# Recognition of an HxlR-Type Domain by a Helical Minibinder

The target is the HTH hxlR-type domain-containing protein, from Bacteria.

Target sequence: MKLRKEYTCPLEFIHDILRGKWKTVIMWQIYYRKNPSLSQLQKDIKGISQKILLEQLNELLEYKLVSKEKSLGYPLNVQYYITNDKGMKVIEALKIYQKLGEIYLDELKSISK

Starting binder sequence: GPGEIPTENVKLDIMEEFLTLMRNFAEEQGADYSELKTKYFDAFWEYAEENPELTQKELLEALEEYFQGFKEAVLAQQ

Predicted starting complex, target first:
């Protein structure tokens, strides 16, 4: 994403960063699962390929919403973390979205009964 | 090690390194070059998939070649 484009408001910028099917779900799983590895993330997120997961994570790393740590020992282990400031601000919003999602899903279950 | 076929975790770390190298170079050039980054990532990913017997050293050597190609392509667009 280019920093030179004009934006209607700061929210539009955040939407561009988090655009796509997977980024908010990836961030939620990193938060919920407490610092997962790449293979753990792929296992927990149905339908995502390793290639797409790496691309999405690289964008999240670029905007400092996520960070990673590598182990110094063997075997190599890479874990992903939500950043304390920017990443946690997204998580605070996603907590609200999770509650709203529960309401809609409960309504769908009531209709299907 | 470098003379061995990399584990899945090492291979994926190498793939992420390639993404990071391209991002850093594009930032140095003052633009994001998103389409070109996707083109070169797809090509390197496919190469690695088609050549599962590559050692870690050989995969890193290929990374250097693909990254050089990416840099040349970026500079050619300027």
């Amino acid at each position: 994403m280019k920093l030179r484009k004009e934006y209607t408001c700061p929210l539009e910028f955040i939407h561009d960063i988090l655009r796509g099917k997977w980024k908010t779900v990836i961030m939620w799983q990193i938060y919920y699962r407490k610092n997962p590895s790449l293979s753990q993330l792929q296992k927990d997120i149905k339908g995502i390929s390793q290639k797409i997961l790496l691309e999405q994570l690289n964008e999240l790393l670029e905007y400092k919403l996520v960070s990673k740590e590598k182990s110094l020992g063997y075997p190599l282990n890479v874990q992903y973390y939500i950043t304390n400031d920017k990443g946690m601000k997204v998580i605070e919003a996603l907590k609200i979205y999770q509650k709203l999602g529960e309401i809609y899903l409960d309504e769908l279950k009531s209709i299907s009964k | 090690g470098p003379g061995e076929i990399p584990t899945e975790n090492v291979k994926l770390d190498i793939m992420e390194e390639f993404l990071t190298l391209m991002r850093n170079f594009a930032e140095e050039q003052g633009a994001d070059y998103s389409e070109l980054k996707t083109k070169y990532f797809d090509a390197f990913w496919e190469y690695a998939e088609e050549n599962p017997e590559l050692t870690q050293k050989e995969l890193l050597e290929a990374l250097e070649e693909y990254f050089q190609g990416f840099k040349e392509a970026v500079l050619a667009q300027q």

Every structure and every outcome below is computed from modelled complexes; nothing has been measured.

## 1. Mutations at Asp13, Glu16 and Glu27

The first mutant carries glutamate in place of Asp13, lysine in place of Glu16 and lysine in place of Glu27, all on binder helix 1. In the starting design, Asp13 forms a salt bridge with target Lys70 and touches Leu76. Glu16 contacts target Leu54 and pairs with Lys68, while Glu27 sits near the like-charged Glu62.

The mutant falls far behind in the prediction, and the starting design remains the running best. The model cannot place the mutant reliably, so its new contacts are unknown. One likely contributor is lysine at 16, which would set positive charge against target Lys68, but the three mutations are not separated.

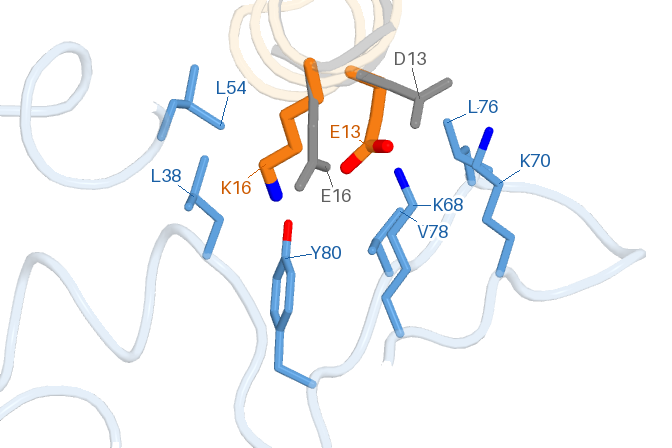
Glutamate at 13 and lysine at 16 (orange) laid onto the earlier pose, with the old side chains gray and target residues, including Lys68 and Lys70, blue. In every panel, a dashed line is a polar contact in that particular model; the text goes by what most predictions agree on, which may be fewer bonds.

## 2. Mutation at Glu16

Aspartate in place of Glu16 is tried alone. The glutamate it replaces touches target Leu54 and forms a salt bridge with Lys68.

By the model, this mutant is far more likely to bind, and it becomes the running best. Asp16 keeps both contacts. Nearby, binder Thr20 gains a hydrogen bond to target Lys68, Arg23 reaches Leu61 and Val10 reaches Pro75, though Trp45 loses Leu54. Aspartate has the same charge on a shorter side chain, which may let its neighbours settle better; the contacts alone do not fully explain so large a gain.

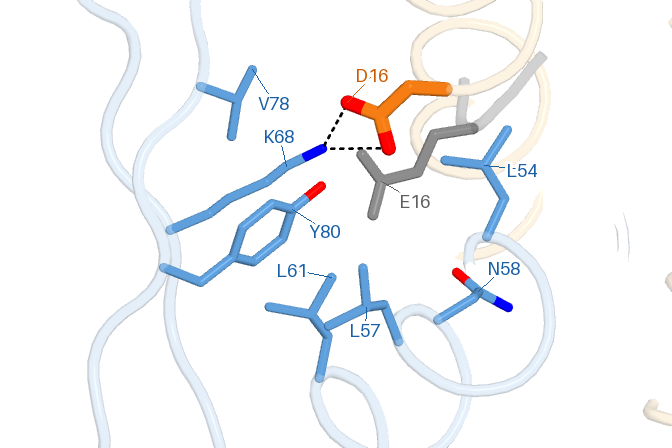
Aspartate in place of Glu16, near target Leu54 and Lys68.

## 3. Mutation at Asp42

Asp42, on binder helix 2, forms a salt bridge with target Lys51 but also lies close to the like-charged Glu55. The mutant has asparagine in place of Asp42.

Predicted binding is reduced, and the running best stands. Asn42 still hydrogen-bonds to Lys51, but without a charge. In this background, the weaker attraction to lysine probably costs more than is gained by easing the repulsion from Glu55.

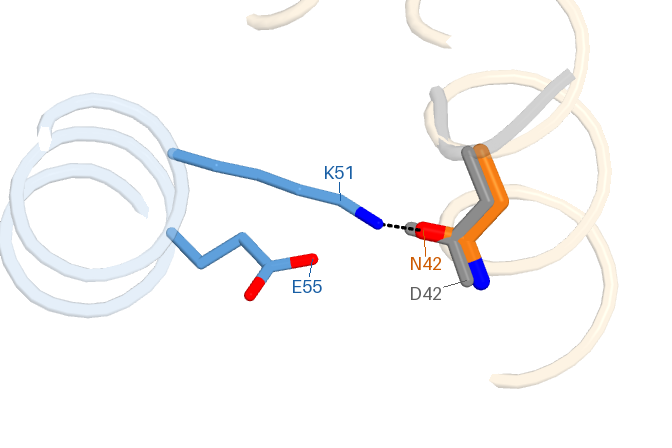
Asparagine in place of Asp42, beside target Lys51 and Glu55.

## 4. Mutations at Leu12 and Gln56

Here alanine stands in place of Leu12 and histidine in place of Gln56. Leu12 rests against target Leu38 and Gln50; Gln56, on helix 3, touches Tyr74.

The double mutant comes out behind in the prediction and is set aside. Ala12 keeps Gln50 but loses Leu38, His56 makes no lasting contact, and binder Val10 lets go of Pro75. Alanine's small side chain probably covers too little nonpolar surface, although the histidine may share the blame.

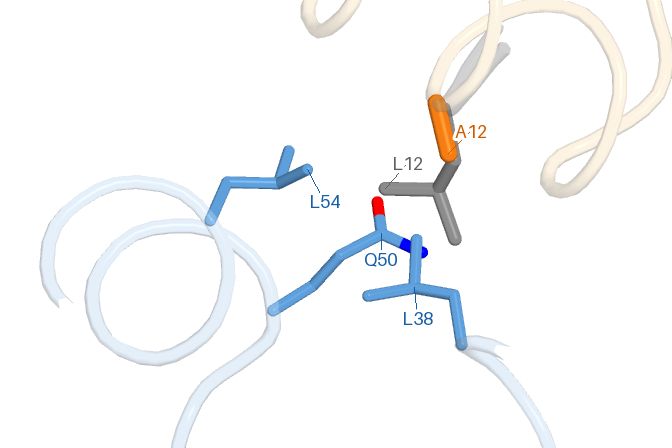
Alanine in place of Leu12, with target Leu38, Gln50 and Leu54.

## 5. Mutations at Val10, Glu35 and Phe41

This mutant combines alanine in place of Val10, methionine in place of Glu35 and isoleucine in place of Phe41. Val10 touches target Pro75, Glu35 forms a salt bridge with Lys2, and Phe41 lies against Lys51, Leu54 and Glu55.

It is far less likely to bind, by the model, so the running best is kept. No dependable arrangement emerges from which to read new contacts. The set removes a charge, an aromatic ring and some nonpolar bulk, any of which could matter.

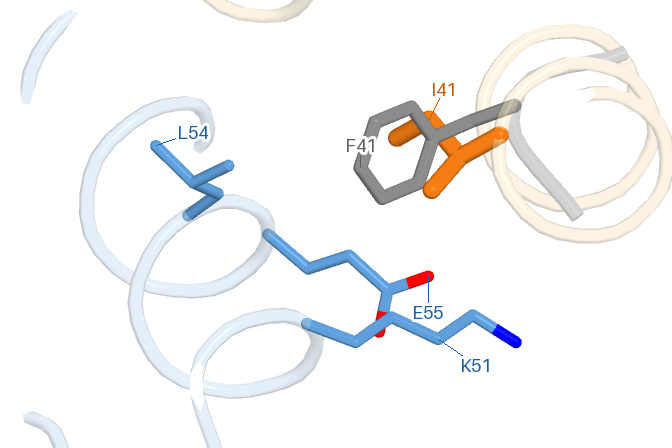
Isoleucine in place of Phe41, laid onto the earlier pose beside target Lys51, Leu54 and Glu55.

## 6. Mutations at Glu8, Asp13 and Glu35

Three mutations come together: isoleucine in place of Glu8, glutamate in place of Asp13 and methionine in place of Glu35. Glu8 touches and hydrogen-bonds to target Gln50, Asp13 touches Leu76, and Glu35 pairs with Lys2.

Predicted binding is greatly reduced, and the mutant is not carried forward. Ile8 still touches Gln50 but cannot hydrogen-bond through its side chain. Glu13 has no stable partner, and Met35 makes only slight contact with Lys2. The lost polar and charged contacts fit the decline, without showing which mutation weighs most.

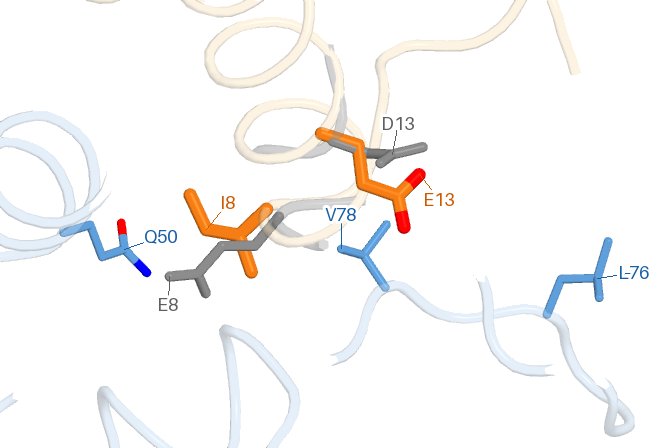
Isoleucine at 8 and glutamate at 13, with target Gln50, Leu76 and Val78.

## 7. Mutations at Thr20 and Thr38

Tryptophan in place of Thr20 is paired with leucine in place of Thr38. Thr20 hydrogen-bonds to target Lys68, whereas Thr38 has no lasting contact.

This mutant lands far behind the running best, which stays unchanged. Trp20 finds no stable partner on the target, while Leu38 gains contact with Glu55. Tryptophan is probably too bulky for the place held by threonine, though the pair leaves this unproven.

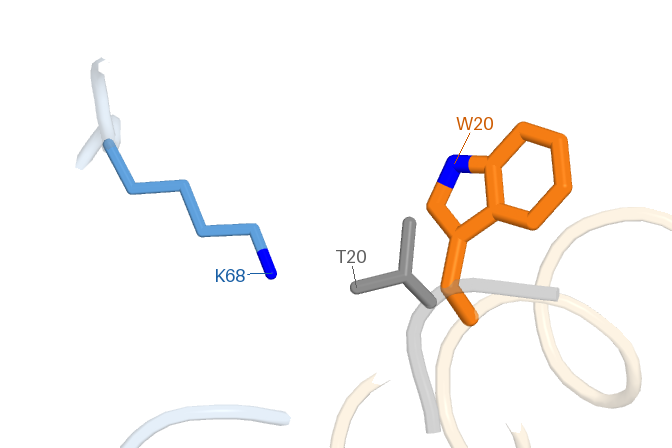
Tryptophan in place of Thr20, near target Lys68.

## 8. Mutations at Trp45 and Gln56

The next mutant has phenylalanine in place of Trp45 and glutamate in place of Gln56. Trp45 lies on target Gln50 and Lys51; Gln56 touches Tyr74.

It comes out ahead in the prediction and is the new running best. Phe45 keeps Lys51 but gives up Gln50, and Glu56 hardly meets Tyr74. Meanwhile binder Leu12 and Met15 both reach target Leu54. A smaller aromatic ring may allow this closer approach, but the effect of Glu56 is not isolated.

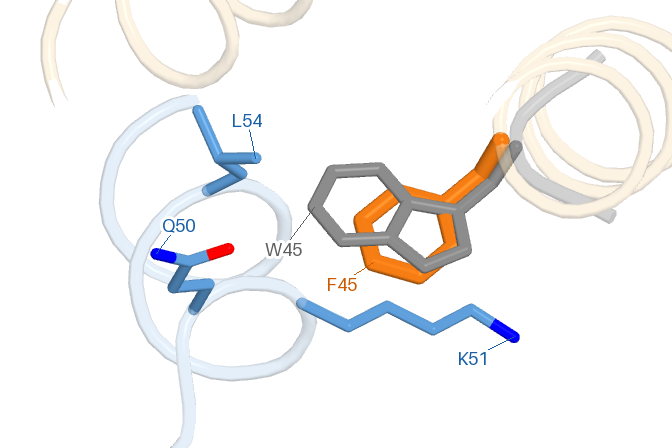
Phenylalanine in place of Trp45, with target Gln50, Lys51 and Leu54.

## 9. Mutations at Asn9, Asp16 and Asp42

Aspartate replaces Asn9, glutamate returns in place of Asp16, and asparagine again stands in place of Asp42. Beforehand, Asn9 touches target Ser39; Asp16 contacts Leu38, pairs with Lys68 and hydrogen-bonds to Tyr80; Asp42 pairs with Lys51 near Glu55.

Predicted binding is improved, and all three mutations are carried forward. Asp9 adds a salt bridge with Lys43. Glu16 keeps its earlier contacts and also reaches Leu54, while Asn42 retains a hydrogen bond to Lys51. The added charge pairing at 9 may offset the charge lost at 42, but credit cannot be divided.

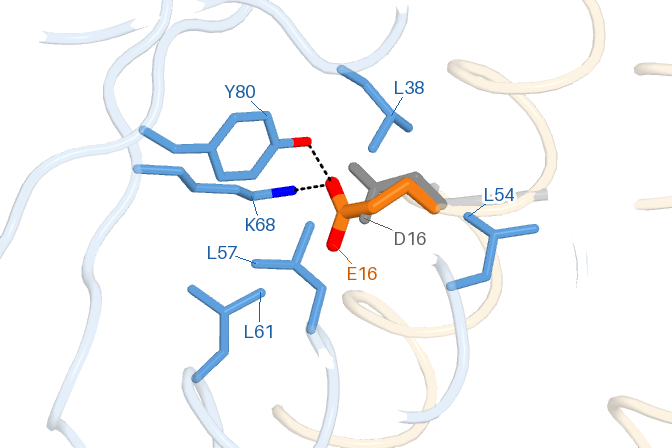
Glutamate in place of Asp16, among target Leu38, Leu54, Lys68 and Tyr80.

## 10. Mutation at Arg23

Valine in place of Arg23 is tested alone. Arg23 hydrogen-bonds to target Asn58 and touches Leu61 and Glu62, but also lies near the like-charged Lys68.

By the model, the mutant is far less likely to bind; the running best holds. Val23 touches only Glu62. Its short, nonpolar side chain cannot replace arginine's hydrogen bond or its positive charge beside glutamate, which probably outweighs any relief from Lys68.

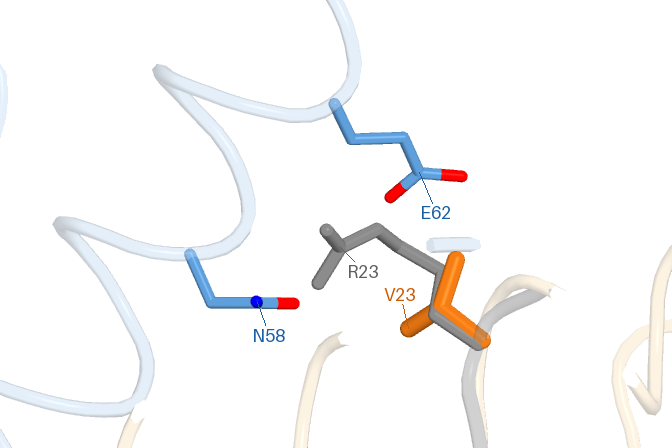
Valine in place of Arg23, near target Asn58 and Glu62, with the old binder laid onto the new pose.

## 11. Mutations at Glu16 and Ser34

Aspartate again takes the place of Glu16, now with tryptophan in place of Ser34. Glu16 touches target Leu38, Leu54, Lys68 and Tyr80, with a salt bridge to Lys68; Ser34 hydrogen-bonds to the backbone of Met1.

The pair lags behind the running best in predicted binding and is dropped. Asp16 keeps its polar partners but loses Leu54. Trp34 covers Met1 and Lys2, yet the serine's hydrogen bond is gone, as is binder Glu17's salt bridge with Lys68. Shorter reach at 16 may contribute, though the tryptophan clouds the comparison.

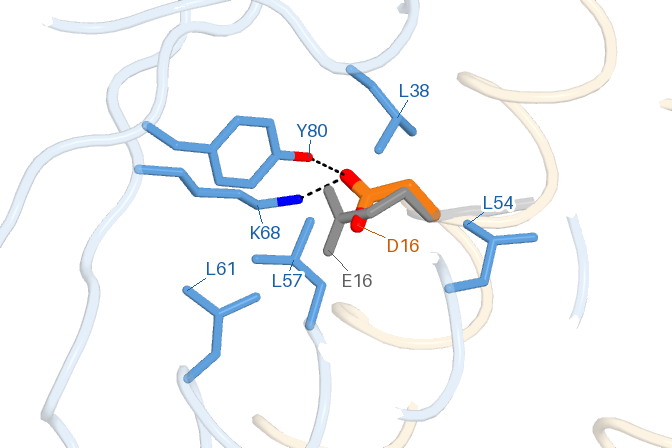
Aspartate in place of Glu16, with target Leu38, Leu54, Lys68 and Tyr80.

## 12. Mutation at Phe41

Glutamate in place of Phe41 is a single mutation. The phenylalanine lies against target Lys51, Leu54 and Glu55.

The mutant trails the running best by a wide margin in the prediction, so Phe41 stays. The binder shifts on the target, and Glu41 ends up near Glu55. Replacing a nonpolar ring with a negative charge probably loses cover over Leu54 and adds repulsion from Glu55.

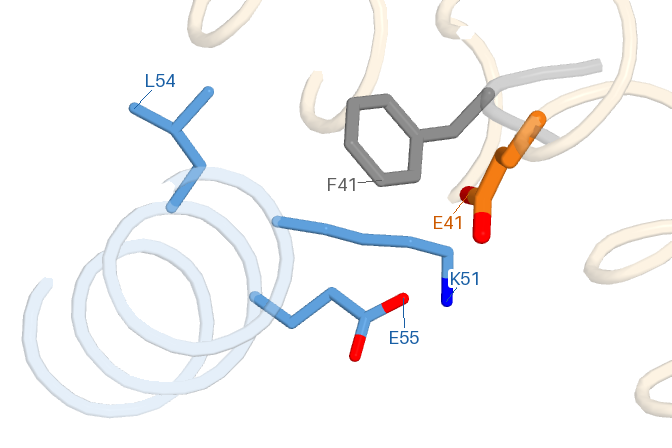
Glutamate in place of Phe41, beside target Lys51, Leu54 and Glu55.

## 13. Mutations at Met15, Leu19 and Phe45

Asparagine replaces Met15, isoleucine replaces Leu19, and tryptophan returns in place of Phe45. All three old residues touch target Leu54; Leu19 also meets Asn58, and Phe45 meets Lys51.

Predicted binding drops sharply, and the running best is retained. The modelled arrangement is too uncertain to yield new contacts. Polar asparagine is a poor match for Leu54 and may contribute, but the other two changes could matter as well.

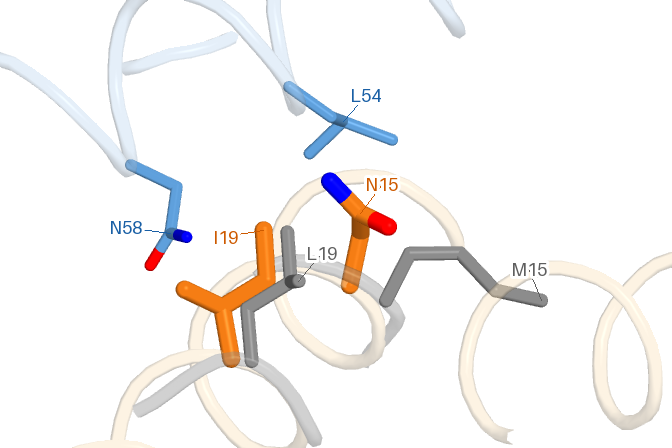
Asparagine at 15 and isoleucine at 19 laid onto the earlier pose, near target Leu54 and Asn58.

## 14. Mutations at Glu16 and Glu46

Methionine in place of Glu16 comes with aspartate in place of Glu46. Glu16 touches target Leu38, Leu54, Lys68 and Tyr80, including a salt bridge with Lys68; Glu46 has no lasting contact.

The mutant is more likely to bind, by the model, and becomes the running best. Met16 leaves the lysine and tyrosine for Leu54, Leu57, Asn58 and Leu61, while Asp46 pairs with Lys51. Nonpolar contact at 16 and new charge pairing at 46 both plausibly help, in unknown shares.

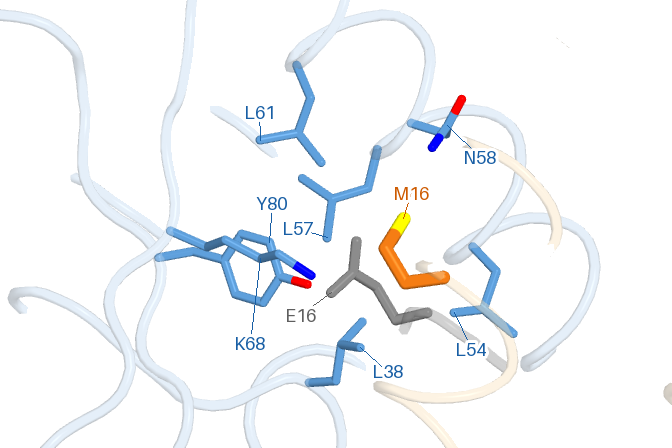
Methionine in place of Glu16, with target Leu54, Leu57, Asn58 and Leu61.

## 15. Mutations at Leu12 and Asp46

This mutant has asparagine in place of Leu12 and proline in place of Asp46. Leu12 touches target Leu38, Ser39 and Gln50; Asp46 forms a salt bridge with Lys51.

It comes out far behind in the prediction and goes no further. The model offers no trustworthy placement. Asparagine is less suited to Leu38, and proline tends to disrupt helices besides removing the charge, so either mutation could be responsible.

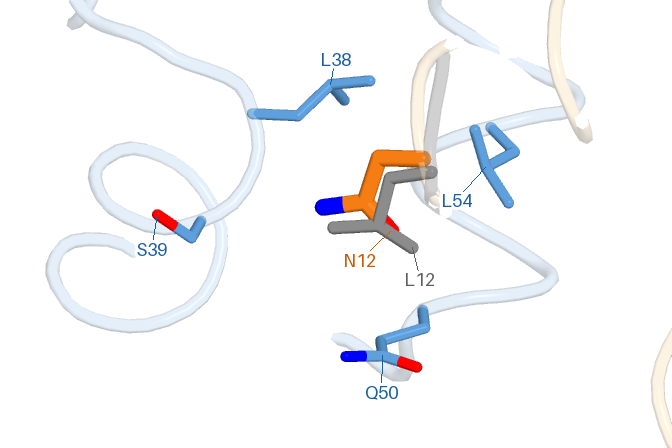
Asparagine in place of Leu12, laid onto the earlier pose near target Leu38, Ser39 and Gln50.

## 16. Mutation at Glu17

Methionine in place of Glu17 is tried alone. Glu17 forms a salt bridge with target Lys68.

Predicted binding is reduced, leaving the running best in place. Met17 has no lasting contact, and binder Asp13 loses its salt bridges with Lys68 and Lys70, though Thr20 gains a hydrogen bond to Lys68. Removing a negative charge beside these lysines probably weakens the attraction.

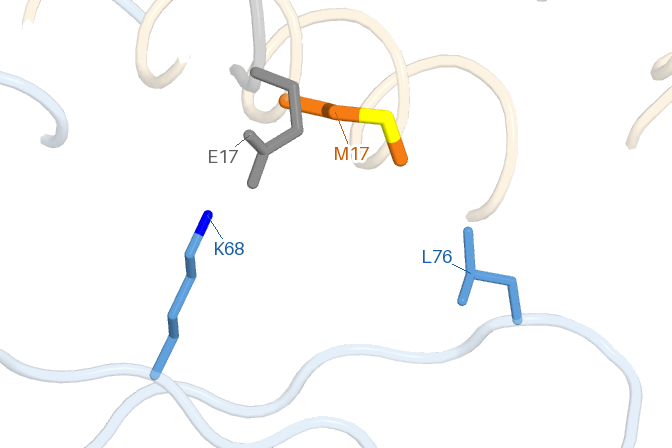
Methionine in place of Glu17, near target Lys68 and Leu76.

## What this target wants from a binder

The mutant from section 14 is the overall best, predicted to bind far better than the starting design.

Final binder sequence: GPGEIPTEDVKLDIMMEFLTLMRNFAEEQGADYSELKTKYFNAFFDYAEENPELTEKELLEALEEYFQGFKEAVLAQQ

The predictions favor a nonpolar stretch on helix 1, flanked by charge. Leu12, Met15, Met16 and Leu19 gather around target Leu38, Leu54, Leu57 and Leu61. Leucine suits position 12 better than the alanine or asparagine tried there, though always alongside other changes. Position 16 accepts acids that pair with Lys68, but methionine appears in the best design; lysine there came only in a failed trio.

Beside this stretch, acids at 13 and 17 face Lys68 and Lys70. Keeping Glu17 is supported by a single mutation; keeping aspartate at 13 is less certain. Arg23 is worth retaining for Asn58 and Glu62, since valine alone is costly.

On helix 2, position 41 wants an aromatic side chain against Lys51, Leu54 and Glu55, and glutamate there should be avoided. Phenylalanine at 45 and aspartate at 46 look favorable near Lys51, but each arrived with another mutation. At 42, asparagine does worse alone yet belongs to a later, better combination, so its value seems to depend on its surroundings.

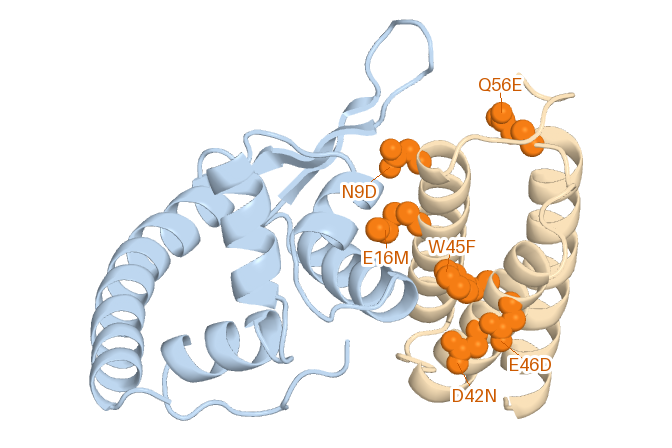
The whole final complex, with the target pale blue, the binder pale orange and the side chains that differ from the start shown as orange spheres.